Biochemist: How does a nanobody grip a stretch of β-strands where hydrophobic side chains lie among charged and polar ones? That is the problem at this site on a DUF503 domain-containing protein from Desulfonauticus.

The target sequence is: MLIGVLKIKFKLHAVFSLKEKRKIAQSLKQKIKNKYNIAIAEVNHQDSLDFLEFGIVTISNKMNQIESILKKVQNYIEAMSSEEIIEIHTDFFGY

The starting nanobody is: QVQLQESGGGLVQAGGSLRLSCAASGSISEILLAGWYRQAPGKQRELVAVIAGRATFYADSVKGRFTISRDNAKNTVYLQMDSLRPEDTAVYYCNAILAENLGKHYWGQGTQVTVSS

Predicted structure:
Amino acid sequence: MLIGVLKIKFKLHAVFSLKEKRKIAQSLKQKIKNKYNIAIAEVNHQDSLDFLEFGIVTISNKMNQIESILKKVQNYIEAMSSEEIIEIHTDFFGY
Amino acid sequence: QVQLQESGGGLVQAGGSLRLSCAASGSISEILLAGWYRQAPGKQRELVAVIAGRATFYADSVKGRFTISRDNAKNTVYLQMDSLRPEDTAVYYCNAILAENLGKHYWGQGTQVTVSS
Repeated sequence: MLIGVLKIKFKLHAVFSLKEKRKIAQSLKQKIKNKYNIAIAEVNHQDSLDFLEFGIVTISNKMNQIESILKKVQNYIEAMSSEEIIEIHTDFFGY
Repeated sequence: QVQLQESGGGLVQAGGSLRLSCAASGSISEILLAGWYRQAPGKQRELVAVIAGRATFYADSVKGRFTISRDNAKNTVYLQMDSLRPEDTAVYYCNAILAENLGKHYWGQGTQVTVSS
């Protein structure tokens, strides 16, 4: 059993409240969850108006399936997000 | 400090059912991944089931008999165990990865399941 992790960090511009940030975060999370069978949450920078970071998790017993799903998710986010992506990290663990 | 608490174990006759629960406390952080392991006396701990979002995985020995699920509102994970057999007798542990630290596995203390013939 393998765990795939994708972390994506955004630089936010012109966000002036945490309420505004939470709306952006929830909109992005919902779009990703609707399209892909993955787990997603905000994993850092919760009190920052400058940054938003998601952790995305998926599972499989096949590495190539994890790699394929995470690549599709990354491509989707890059295509649909209007927020600037500044960091992308992928990692894999045994479970 | 985050704590995982299992419940629902006990003694049951072969062919019976049990439902295990695993609740996270001590943090408002979301469970991203949860799983159930079991360990029988003198044996290595083995993976039983895992859930992440809507994705699930089951060990071959339990497929079709056990169902993992979660209740996001309660931050709780369940293992429904049907058609129990004596070889399912073990201590069952829940394990989780939370949003607050994706590199850390949290473990429960375990709950005993005993299936009599």

Structural biologist: Every structure and every effect on binding here is computed, judged from a predicted interface rather than measured.

Biochemist: The first step substitutes L32->I/L33->I in the nanobody's CDR1. What happens?

Structural biologist: Predicted affinity falls, so the starting design remains the current lead. L32 lies against target A39, I40, A41 and V57, and isoleucine loses A41. Position 33 keeps target I3, V57 and Y95. Branching nearer the backbone may fit less well, but neither substitution is tested alone.

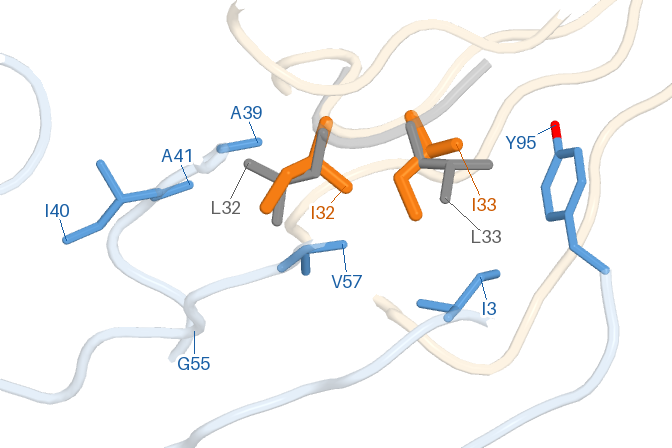
L32->I/L33->I near target I3, A39, I40, A41, V57 and Y95, with old side chains gray, new ones orange and target residues blue. These views use one predicted model apiece and draw its polar contacts as dashes; only those that persist from model to model count as bonds in the text.

Biochemist: What about L32->W/G35->F, also in CDR1?

Structural biologist: Predicted binding is greatly reduced. The variant cannot be placed reliably, so its contacts are unknown. L32 already rests against the strands and G35 grazes target Y95, so there may be no room for two aromatic side chains.

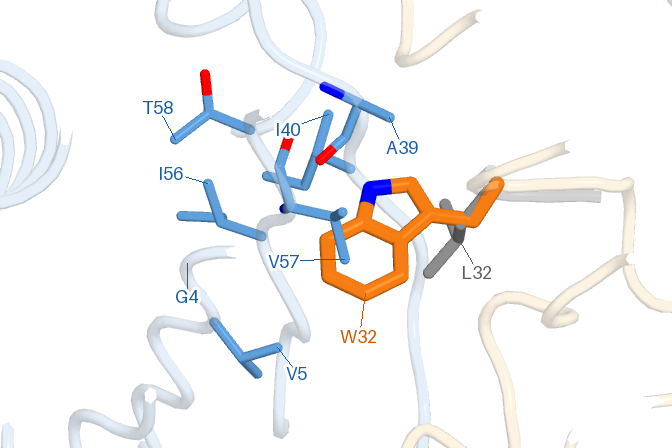
L32->W, laid onto the earlier design's pose, near target V5, A39, I40 and V57.

Biochemist: And F57->I/I97->L, in CDR2 and CDR3?

Structural biologist: That pair is predicted to boost binding and becomes the current lead. Binder position 57 trades target M1 for I59 and S60 while keeping N61. Binder L97 settles against target I3, which isoleucine only brushed. Either substitution could be improving the nonpolar fit.

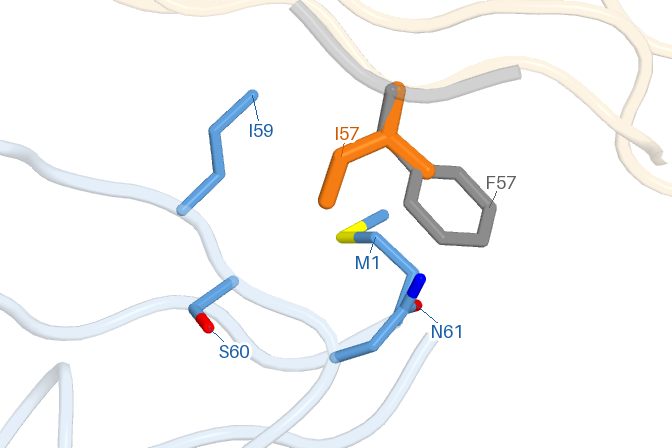
F57->I near target M1, I59, S60 and N61.

Biochemist: From there, what does I57->L/H105->K do?

Structural biologist: It gives a poorer predicted binder. Binder L57 contacts target M1 in place of N61. In CDR3, lysine still meets target Y95 but lacks the histidine's hydrogen bond to it. A charge beside this hydrophobic patch may be costly, though the leucine could also be responsible.

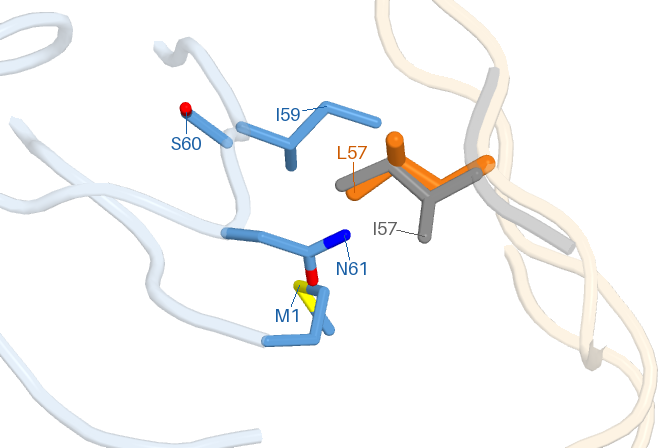
I57->L near target M1, I59, S60 and N61.

Biochemist: How does L102->R fare in CDR3?

Structural biologist: Predicted affinity falls sharply. Leucine lies against target K7 and V43, whereas the arginine variant has no dependable binding orientation. Plausibly it gives up hydrophobic contact while bringing a positive charge close to that lysine.

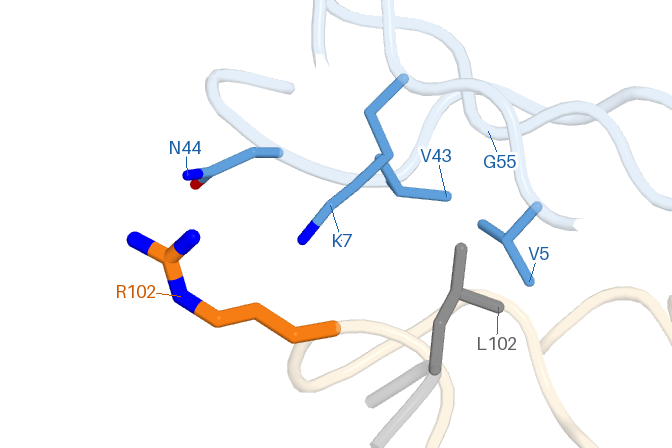
L102->R near target V5, K7 and V43.

Biochemist: What comes of R54->F/L97->A?

Structural biologist: Predicted affinity is much lower. R54, in CDR2, hydrogen-bonds to the backbone of target K33 and, through its own backbone, to target N37. Phenylalanine makes neither bond and only skims N37. Alanine at 97 loses target I3 and finds no stable partner. This step cannot separate the two losses.

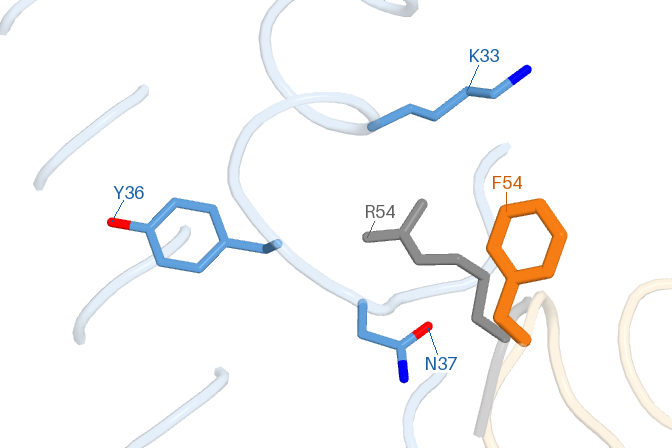
R54->F near target K33, Y36 and N37.

Biochemist: And R54->K by itself?

Structural biologist: Predicted binding is essentially unchanged, and the current lead keeps arginine. Lysine also loses the hydrogen bonds to target K33 and N37, which suggests they contribute little and that shortening L97 may have mattered more in the previous step.

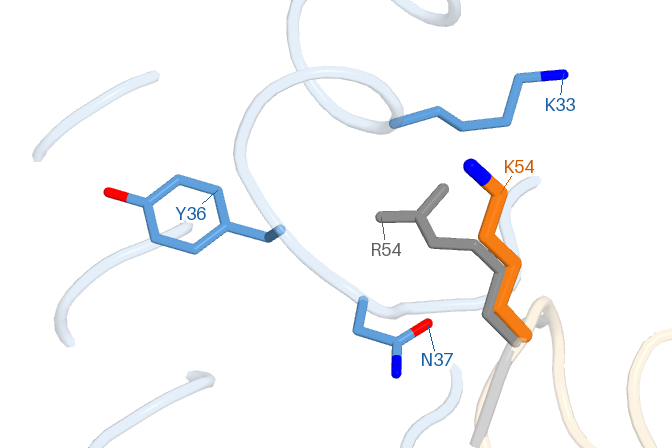
R54->K near target K33, Y36 and N37.

Biochemist: What follows from I57->P/A99->L?

Structural biologist: The pair is predicted to diminish binding severely, and no trustworthy complex emerges. Binder I57 contacts target I59, S60 and N61, while A99, in CDR3, lightly touches target A41, E42 and V43. Proline might distort the CDR2 backbone, or leucine might crowd the target strand.

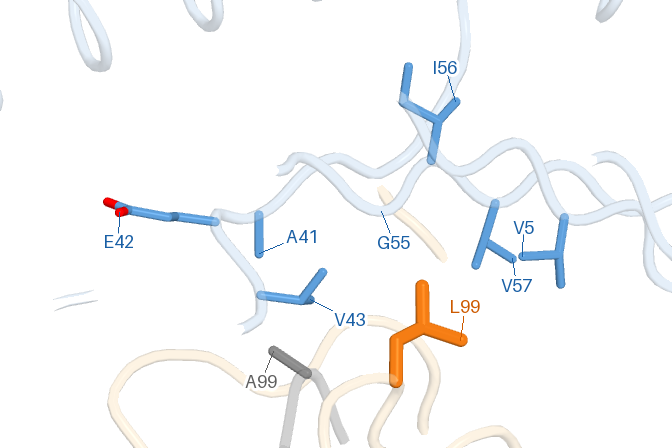
A99->L near target V5, A41, E42, V43 and V57.

Biochemist: What about A99->M alone?

Structural biologist: It is a much poorer predicted binder. Methionine makes fuller contact with target A41, E42 and V43 than alanine does, so the contacts don't explain the result. Together with the leucine variant, it hints that position 99 needs to stay small.

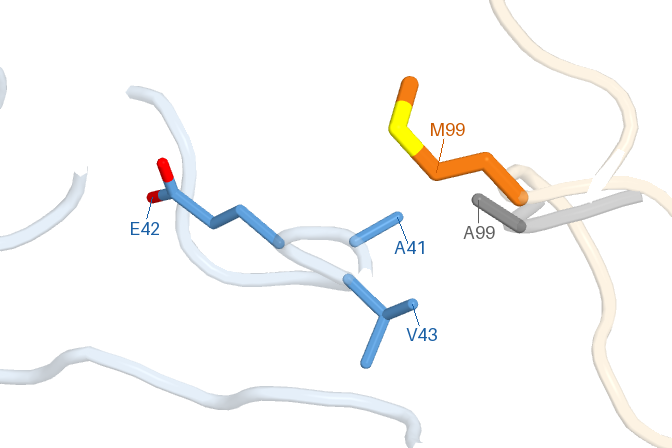
A99->M near target A41, E42 and V43.

Biochemist: How does H105->I turn out?

Structural biologist: Predicted affinity rises, making this the current lead. Isoleucine gives up the hydrogen bond to target Y95 but lies against both Y95 and F93. Elsewhere, binder L33 gains target I59 and L102 gains target V5, while CDR2 loses some contact. These aromatic residues seem to prefer a nonpolar neighbour, consistent with the earlier lysine variant.

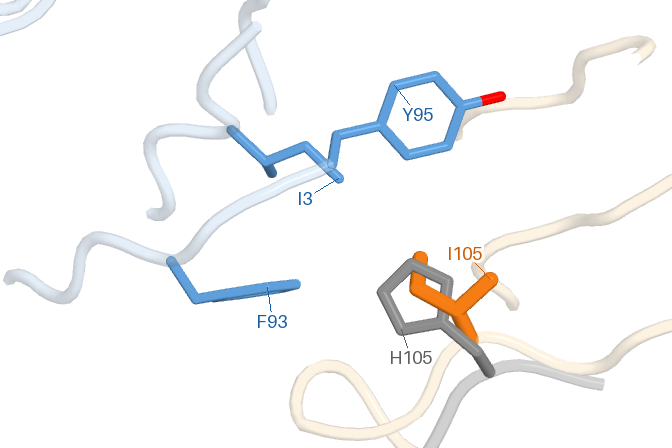
H105->I near target I3, F93 and Y95.

Biochemist: And V50->L, in CDR2?

Structural biologist: Predicted affinity falls steeply. Leucine keeps valine's contacts with target I59 and Y95 and adds M1, but binder L33 loses target V57. The extra carbon may disturb the neighbouring packing in a space that valine already fills.

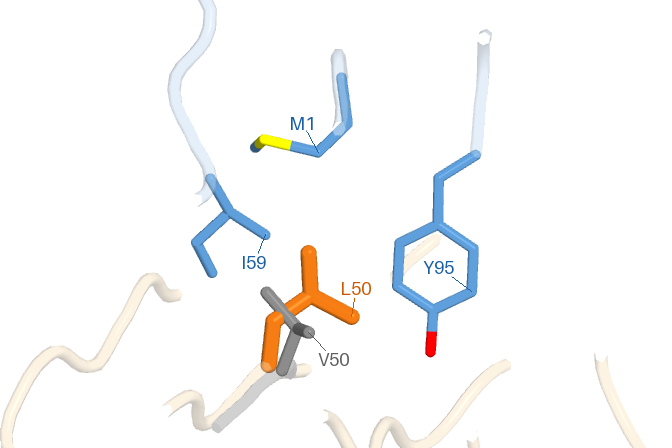
V50->L near target M1, I59 and Y95.

Biochemist: What does R54->Q/A55->S do?

Structural biologist: Predicted binding stays about the same, so neither substitution is kept. Glutamine retains the backbone hydrogen bond to target N37 but loses the bond to K33. Serine hydrogen-bonds to N37, as the alanine backbone did. This polar edge appears tolerant.

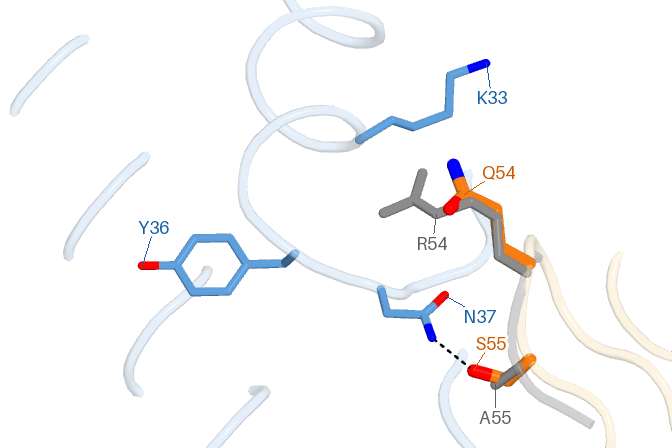
R54->Q/A55->S near target K33, Y36 and N37.

Biochemist: What is the result of L32->T/L97->Y?

Structural biologist: Predicted binding is strongly reduced, and the nanobody's placement becomes uncertain. In the current lead both leucines meet target V57, with L97 now also against target F93. A smaller polar threonine and a bulky tyrosine could each spoil that hydrophobic cluster.

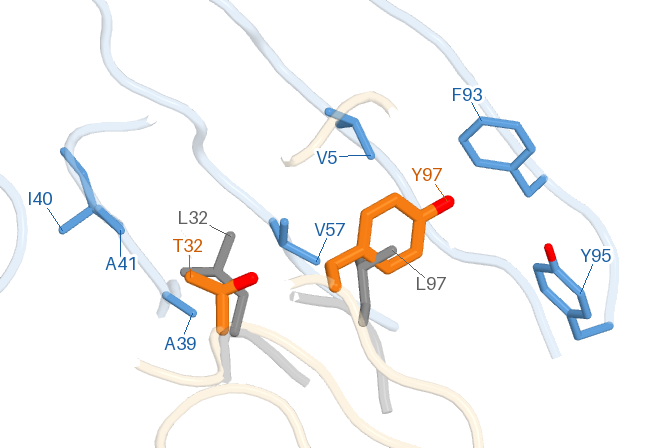
L32->T/L97->Y near target A39, I40, A41, V57 and F93.

Biochemist: And G53->W, in CDR2?

Structural biologist: Predicted affinity holds roughly level, and glycine stays. Tryptophan spreads over target K33, N37, I38 and A39, where glycine hardly makes contact, but binder R54 loses its bond to the K33 backbone. Covering more of this edge seems to bring little net benefit.

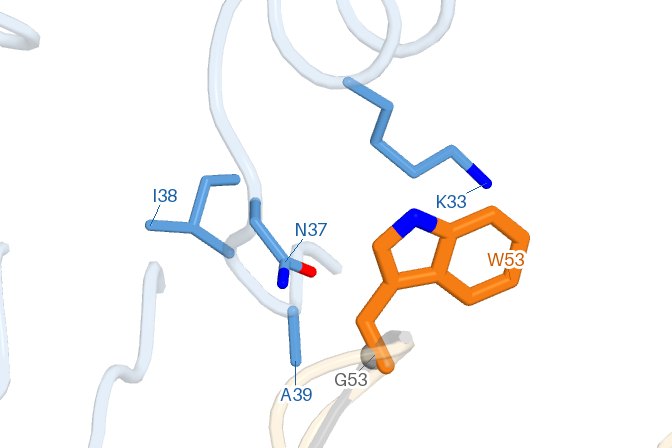
G53->W near target K33, N37, I38 and A39.

Biochemist: How about L97->D?

Structural biologist: Predicted affinity is far lower. Aspartate loses leucine's contacts with target V57 and F93 without forming lasting new ones, and binder L33 loses target V57, I59 and Y95. Burying a carboxylate among nonpolar groups is costly, which probably unsettles the patch. The alanine and tyrosine variants also fit a need for a medium-sized aliphatic residue.

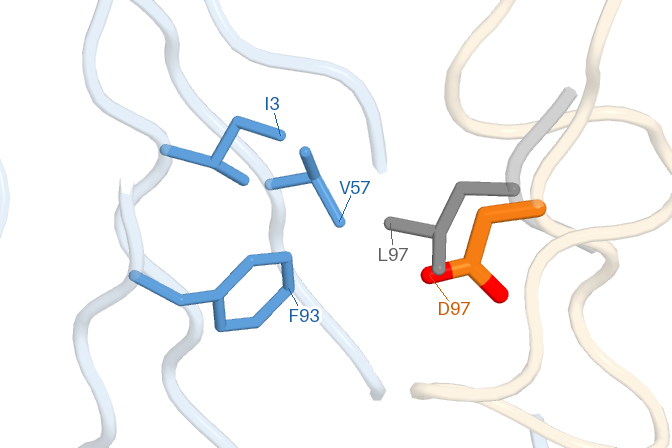
L97->D near target I3, V57 and F93.

Biochemist: What happens with A52->V/A55->Q, in CDR2?

Structural biologist: Predicted binding is improved, and both substitutions join the current lead. Valine keeps alanine's contact with target I59 and reaches V57, although binder L33 loses both. Glutamine exchanges the backbone hydrogen bond to target N37 for glancing contact with N37, T58 and I59. Better hydrophobic filling by valine is plausible, but neither substitution is isolated.

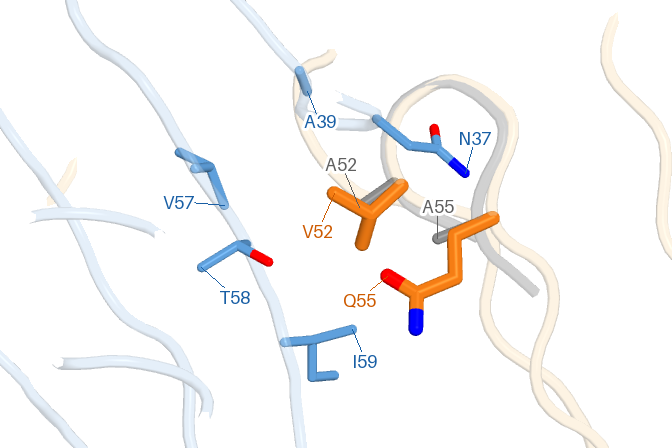
A52->V/A55->Q near target N37, V57, T58 and I59.

Biochemist: Which design is best overall?

Structural biologist: That one, a far better predicted binder than the start, with a confidently modelled interface. It carries A52->V/A55->Q/F57->I/I97->L/H105->I.

Its sequence is: QVQLQESGGGLVQAGGSLRLSCAASGSISEILLAGWYRQAPGKQRELVAVIVGRQTIYADSVKGRFTISRDNAKNTVYLQMDSLRPEDTAVYYCNALLAENLGKIYWGQGTQVTVSS

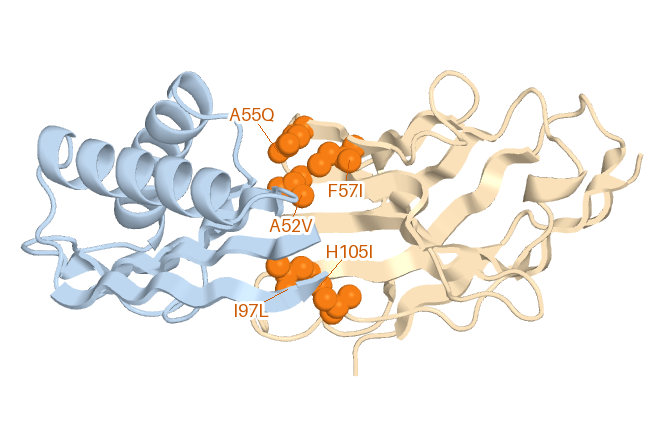
The whole final complex, with the target pale blue, the binder pale orange and side chains that differ from the start as orange spheres.

Biochemist: So what does this target want from a binder?

Structural biologist: The predictions favor closely sized aliphatic side chains across the strands: L32 against target A39 to A41 and V57, L97 against target V57 and F93, L102 against target V5, K7 and V43, and I105 against target F93. Binder V50 and V52 cover target I59, and binder I57 meets target M1, though V52 and I57 were each introduced in a pair. Target Y95 is enclosed by binder L33 and V50, with hydrogen bonds from binder Y37 and N95, neither of which is varied.

Binder positions 53 to 55, near target N37, appear more forgiving. The predictions argue against charge at 97 or 102, and possibly 105, and against larger side chains at 50 or 99. Paired substitutions also caution against replacing L32 or putting proline at binder position 57.